The target was a bacterial gliding motility-associated C-terminal domain-containing protein.

Target sequence: MLICRIPEGISPNNDGFNDTFELKGYDVKSLKIYNRYGKLVYSSTNYADNWDGRSNNGDKLPVGTYYYHMIYNENAVKTGWVYVNY

Starting nanobody, numbered sequentially along the chain: QVQLQESGGGLVQAGGSLRLSCAVSGSLSGLTILGWYRQAPGKQREFVASIISPDDTAYRDSVKGRFTISRDNAKNTVYLQMNSLKPEDTAVYYCNAQEFGERSGPYMLSYWGQGTQVTVSS

Predicted complex (target, then binder):
Amino acid sequence: MLICRIPEGISPNNDGFNDTFELKGYDVKSLKIYNRYGKLVYSSTNYADNWDGRSNNGDKLPVGTYYYHMIYNENAVKTGWVYVNY
Amino acid sequence: QVQLQESGGGLVQAGGSLRLSCAVSGSLSGLTILGWYRQAPGKQREFVASIISPDDTAYRDSVKGRFTISRDNAKNTVYLQMNSLKPEDTAVYYCNAQEFGERSGPYMLSYWGQGTQVTVSS
Repeated sequence: MLICRIPEGISPNNDGFNDTFELKGYDVKSLKIYNRYGKLVYSSTNYADNWDGRSNNGDKLPVGTYYYHMIYNENAVKTGWVYVNY
Repeated sequence: QVQLQESGGGLVQAGGSLRLSCAVSGSLSGLTILGWYRQAPGKQREFVASIISPDDTAYRDSVKGRFTISRDNAKNTVYLQMNSLKPEDTAVYYCNAQEFGERSGPYMLSYWGQGTQVTVSS
């Protein structure tokens, strides 16, 4: 099973390309997304590759850089960023 | 320059408790994820726990319910309370800080302490 590169951006404009944050090759048990001020804006357990730049309340998040913390596979941790631009 | 200093390790019998401390010196600017990792001899370093805020913590499955991560912002210190210790918890425990920010684009800096030995005897 190949490990894919983690995307550095998503463009959730419903054009069928980069609409969600896809983490293929990672069995992501926990995904948390933070804004630049450190506020948690999205979280998911057993992540299904479906984060489209909205908060858990369904609100469209502003264009910009977001930071992720994910637990995947057998308790491995990875952090990074993802840019959201519609 | 940011530095991390662990303390509180030692030898303890199974079922016992220890509290690890990590003093953070220097200034961290921006979003910071603080955490604990551990490494037993001959094994890869593994995640133990992380904290961003008091209500935003994560744990590896094997320590959940036994270990509690916390931070004291006034003392700039992160803690790991370890209860119901088992021999498999024997390892060097490392404090970690991951700082995110934007200057000429997004960046991440990772800081590590020197480690503190925890030995759990049966």

All structures and binding effects described here were predicted by a model, and experiments might show otherwise.

The first round tested E102Q in CDR3 of the binder, where Glu102 formed a salt bridge with target Arg36 and both hydrogen-bonded to and rested against target Thr65. The variant ranked about level with the starting design, which remained the reference, the best design so far. Gln102 gave up those contacts and formed a hydrogen bond to target Tyr67. Either the salt bridge contributed little or the new bond made up for it.

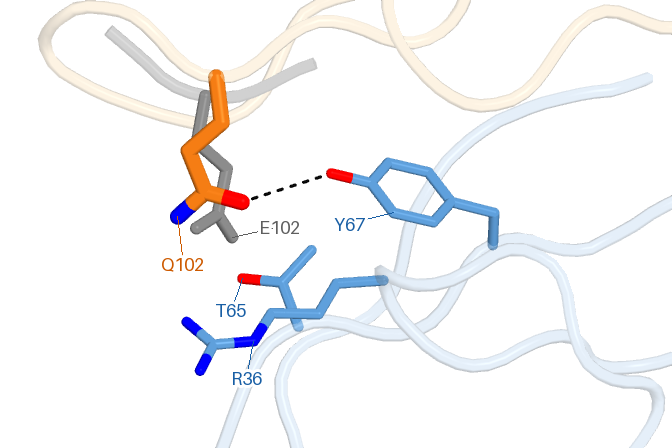
The E102Q site, with the old side chain in gray, the new one in orange and target Arg36, Thr65 and Tyr67 in blue. Here and below, any dashes link polar atoms that lie close in one sampled model; the text counts only contacts that most of the models share.

I52L altered a CDR2 residue that lay against target Tyr34. The calculation showed no clear preference, and Ile52 was kept. Leucine still met Tyr34, but binder Ser50 lost its hydrogen bond to target His69, and packing shifted away from binder Leu31 and Phe100 toward Pro106 and Met108. These scattered changes may have offset one another.

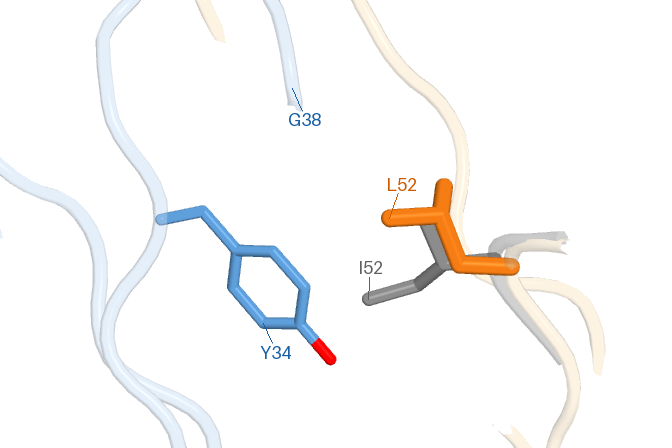
Binder substitution I52L beside target Tyr34 and Gly38.

D56E lengthened an acidic side chain in CDR2. Binder Asp56 had formed a salt bridge with target Lys32 while hydrogen-bonding to and packing against target Tyr34. The substitution was disfavored by the calculation and was dropped. The variant could not be placed on the target with confidence, so its contacts were unknown. Because glutamate preserved the charge, the result suggested that the reach of the carboxylate mattered.

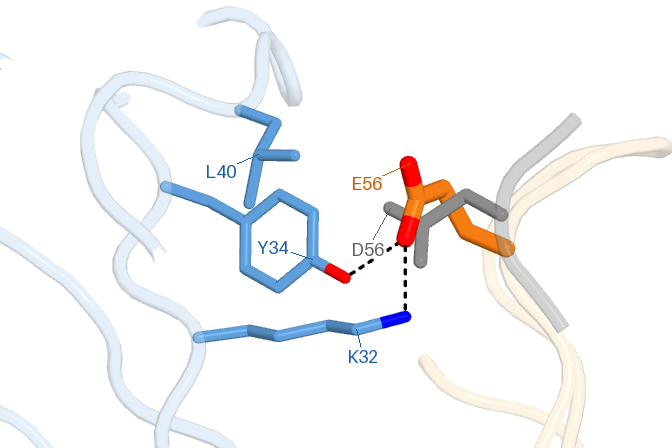
The D56E site with target Lys32, Tyr34 and Leu40.

D56T replaced the same aspartate, the partner of target Lys32 and Tyr34, with a neutral, branched residue. A large predicted loss followed, and Asp56 stayed. Again the model gave no reliable binding geometry. A threonine hydroxyl can form hydrogen bonds but not a salt bridge, so removal of the charge next to Lys32 was a plausible cause.

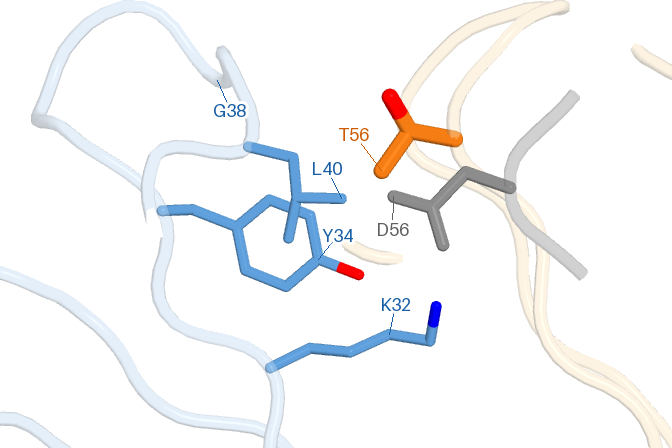
D56T shown with target Lys32, Tyr34, Gly38 and Leu40.

In CDR3, Q98T shortened a glutamine that lay against target Thr79 and shared a hydrogen bond with it. This design ranked worse than the reference and was set aside. Thr98 only grazed Thr79, probably because it was too short to reach as glutamine had. Binder Leu31, Ser50 and Phe100 also lost interactions with target Tyr67, His69 and Gly80, respectively, which may have added to the cost.

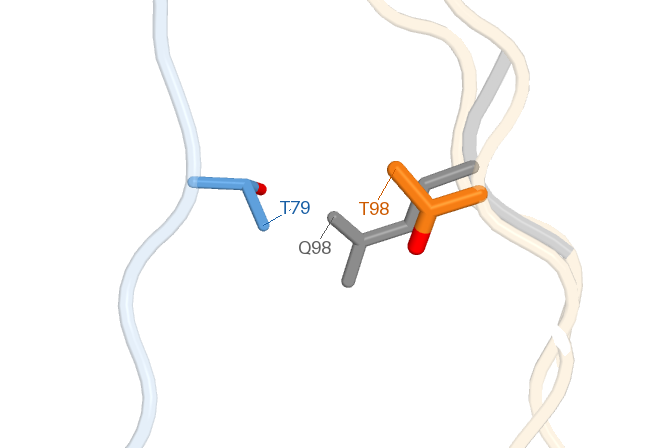
Binder substitution Q98T next to target Thr79.

G101Q added a side chain at CDR3 Gly101, which had only marginal contact with target Tyr67. The ranking hardly moved, and glycine was retained. Gln101 was just as loosely associated with Tyr67, although neighboring binder Glu102 now packed against that ring. The position appeared to have room for a larger residue without offering it a useful partner.

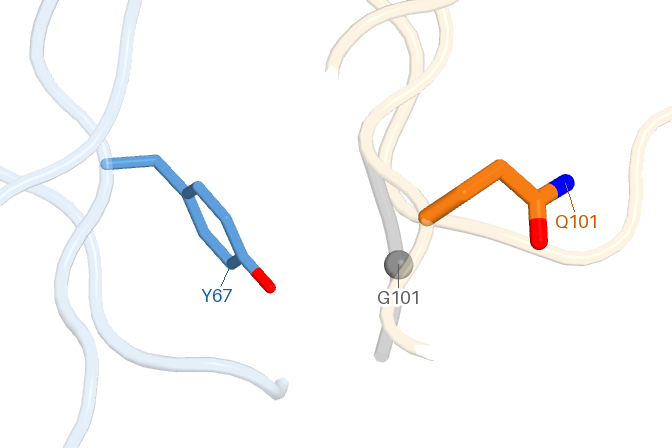
The G101Q site and target Tyr67.

I52V removed one carbon from the CDR2 isoleucine that contacted target Tyr34. The calculation favored this substitution, and the variant became the reference. Val52 maintained the packing against Tyr34, while binder Ser50 lost its hydrogen bond to target His69 and binder Gln98 its packing against target Thr79. A smaller branched side chain may have fitted more comfortably beside the ring, but the contacts alone did not explain the gain.

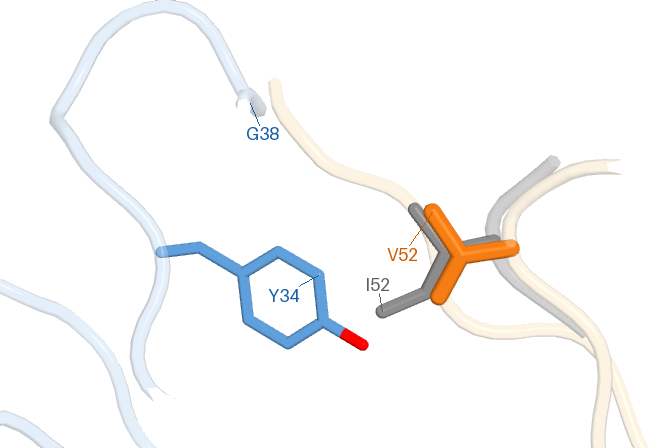
I52V shown with target Tyr34 and Gly38.

With Val52 in place, Y59F removed the hydroxyl from a CDR2 tyrosine that only brushed target Asn75. There was neither a clear predicted gain nor a loss, so the reference stood. Phe59 had no persistent contact with the target, consistent with a peripheral position where the hydroxyl added little.

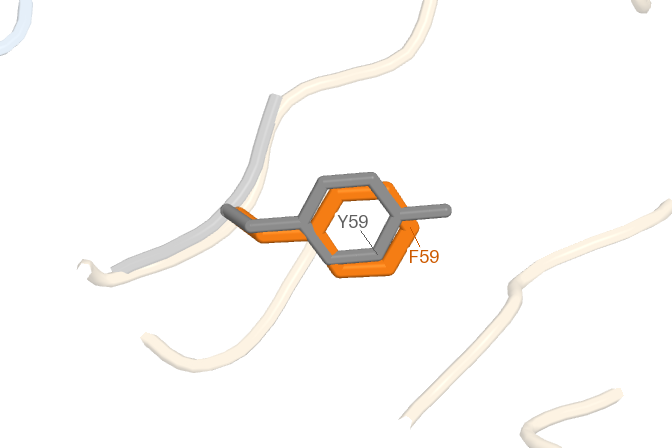
The Y59F site, with no target residue near enough to be drawn.

The next round introduced M108I in CDR3, where Met108 rested on target Thr79. The design ranked better and was carried forward as the reference, now containing I52V+M108I. Ile108 contacted target Gly80 and Trp81 as well as Thr79, and binder Gln98 regained its packing against Thr79. Isoleucine is branched and less flexible than methionine, and it probably covered this stretch of target strand more snugly.

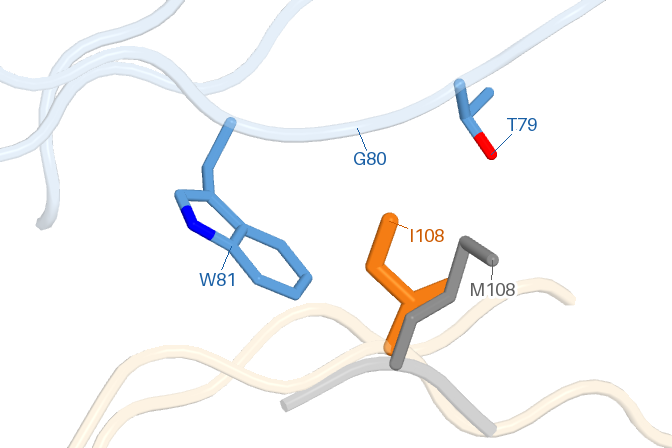
Binder substitution M108I with target Thr79, Gly80 and Trp81.

A58T enlarged a CDR2 alanine that sat at the edge of contact with target Lys32 and Ile71. The result was a predicted loss, and alanine was kept. Thr58 nevertheless formed a hydrogen bond to Lys32 and packed against Ile71, so the contacts did not account for the outcome. Crowding near the lysine, or the cost of partly burying a hydroxyl, may have outweighed them.

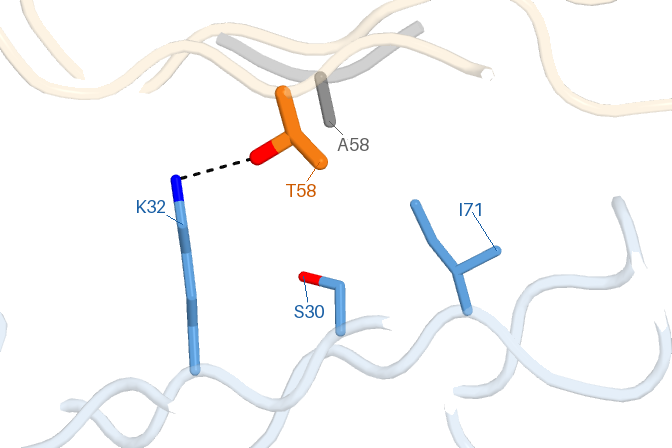
The A58T site with target Ser30, Lys32 and Ile71.

In CDR1, L31M exchanged a leucine lying against target Tyr34 and Gly38 for a more flexible hydrophobic residue. The two designs ranked about equally, leaving the reference unchanged. Met31 touched the same target residues, which suggested that either nonpolar side chain could cover this patch.

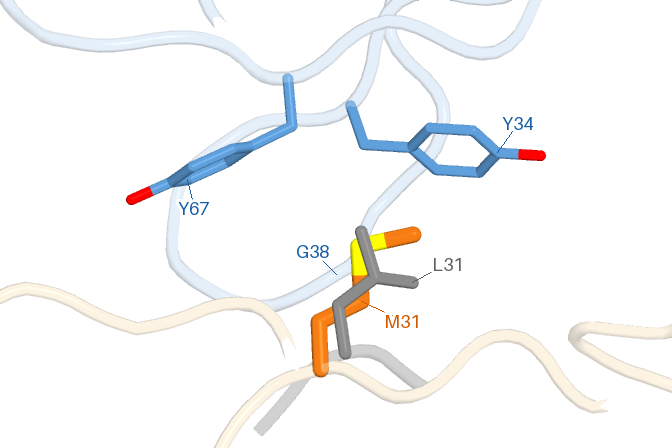
L31M shown with target Tyr34, Gly38 and Tyr67.

D56I placed a hydrophobic residue where binder Asp56 held its salt bridge to target Lys32 and its hydrogen bond and packing with Tyr34. The variant ranked worse and was not adopted. Ile56 packed against target Lys32, Tyr34 and Leu40 but could make neither polar interaction, and the backbone hydrogen bond between binder Thr57 and Lys32 also disappeared. Together with the glutamate and threonine results, this pointed to a need for both the charge and the short length of aspartate.

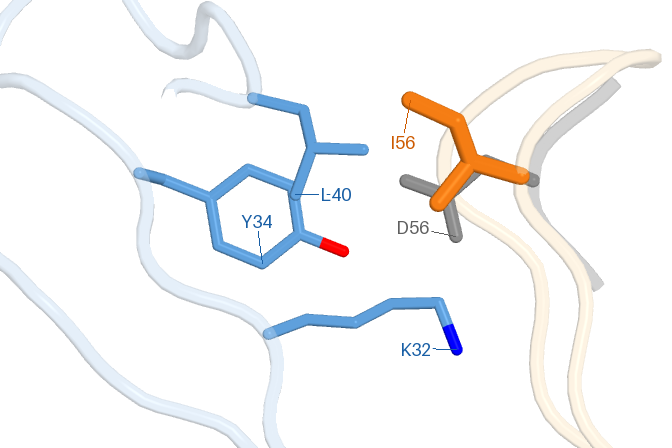
Binder substitution D56I beside target Lys32, Tyr34 and Leu40.

P106E replaced a CDR3 proline nestled against target Thr65, Tyr67 and Trp81. It was disfavored by the calculation, and proline remained. Glu106 kept only the contact with Trp81. The compact proline ring probably suited this largely aromatic surface better than a flexible, charged side chain, and it may also have helped hold the loop in shape.

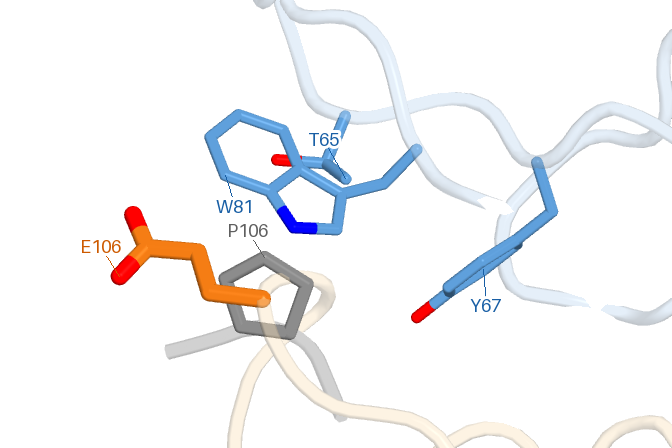
The P106E site with target Thr65, Tyr67 and Trp81.

G30S modified a CDR1 glycine that had no lasting contact with the target. The predicted effect was essentially neutral, and the substitution was not retained. Ser30 skimmed target Arg36, Tyr37 and Gly38, and binder Leu31 picked up packing against target Tyr67. These additions were apparently too slight to matter.

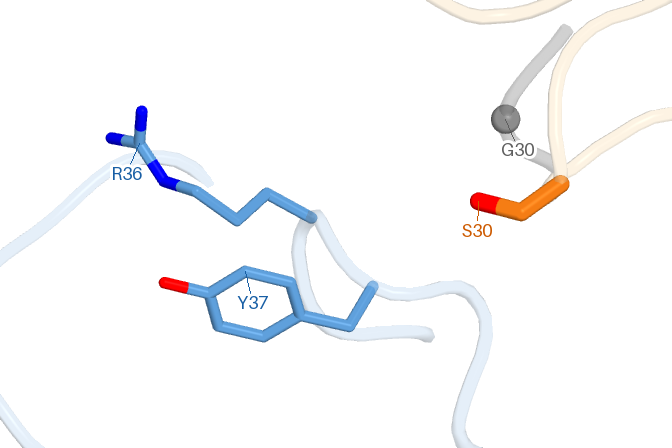
G30S shown with target Arg36 and Tyr37.

G105R put a long, positively charged side chain on a CDR3 glycine that likewise made no stable target contact. The design ranked alongside the reference, which was kept. Arg105 found no steady partner, and binder Pro106 lost its contact with target Tyr67. The arginine was probably tolerated because it stayed outside the interface.

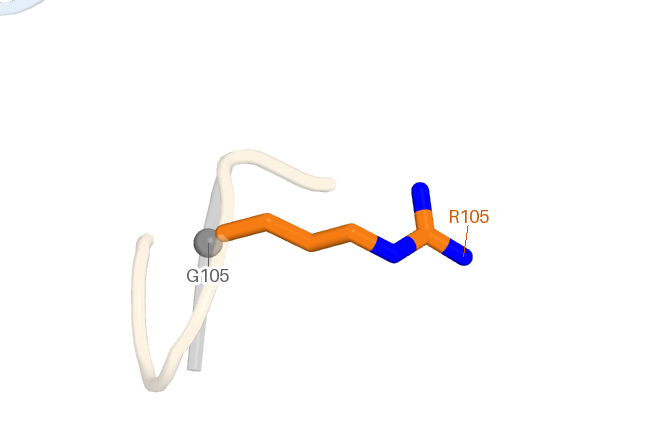
The G105R site, with no target residue within drawing range.

S50D introduced a carboxylate at CDR2 Ser50, which in the reference made only glancing contact with target His69. The substitution produced a predicted gain, and the variant became the reference. Asp50 both hydrogen-bonded to and packed against His69, although packing was lost between binder Phe47 and target Ile71 and between binder Gln98 and target Thr79. Aspartate reaches farther than serine and is a strong hydrogen-bond acceptor, which likely made it a better partner for the histidine ring.

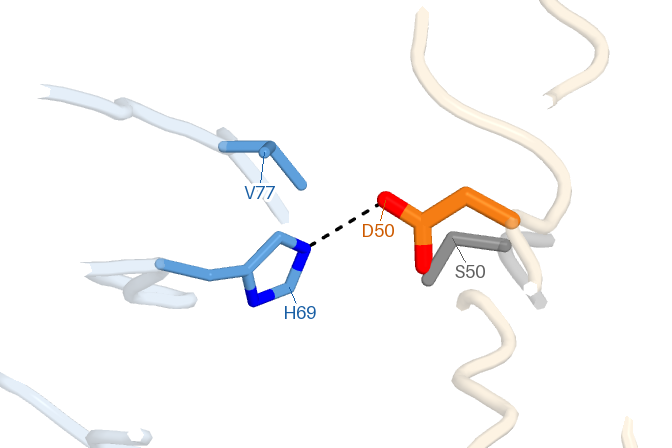
Binder substitution S50D with target His69 and Val77.

The best design overall carried S50D+I52V+M108I. It ranked far better than the starting nanobody, and its interface was predicted with confidence.

Final sequence: QVQLQESGGGLVQAGGSLRLSCAVSGSLSGLTILGWYRQAPGKQREFVADIVSPDDTAYRDSVKGRFTISRDNAKNTVYLQMNSLKPEDTAVYYCNAQEFGERSGPYILSYWGQGTQVTVSS

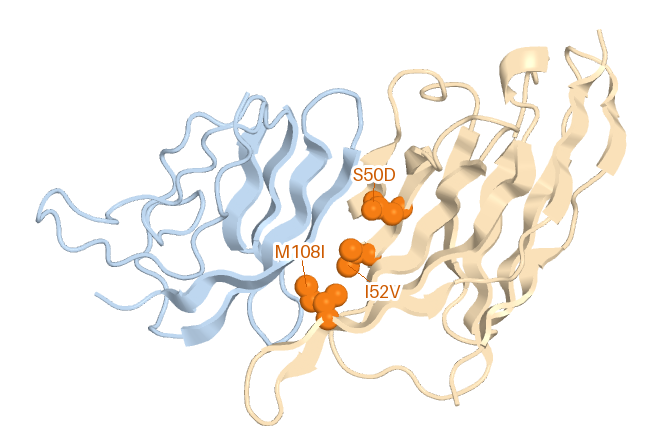
The whole final complex, with the target in pale blue, the binder in pale orange and the side chains changed by S50D+I52V+M108I as orange spheres.

Taken together, the predictions favored a binder that covered the target's strands with compact side chains and well-placed polar groups. In CDR2, this meant aspartate at position 56 for target Lys32 and Tyr34, aspartate at 50 for His69, and valine at 52 against Tyr34. In CDR3, it meant glutamine at 98, long enough to hydrogen-bond to target Thr79, proline at 106 against Thr65, Tyr67 and Trp81, and isoleucine at 108, which lay on Thr79 and Gly80 in the final model. Binder Ile33, Phe47, Thr57, Arg60, Asp61 and Phe100 also contacted the target but were never varied, so their preferences remained unknown.

Binder position 31 accepted either leucine or methionine, and the substitutions tried at 30, 59, 101, 102 and 105 made little difference. The calculations argued against lengthening or neutralizing binder Asp56, shortening Gln98 to threonine, replacing Pro106 with glutamate, or enlarging Ala58 to threonine. Added contacts alone did not ensure better predicted binding, and the favored substitutions were all modest changes of size, shape or charge at positions already facing the target.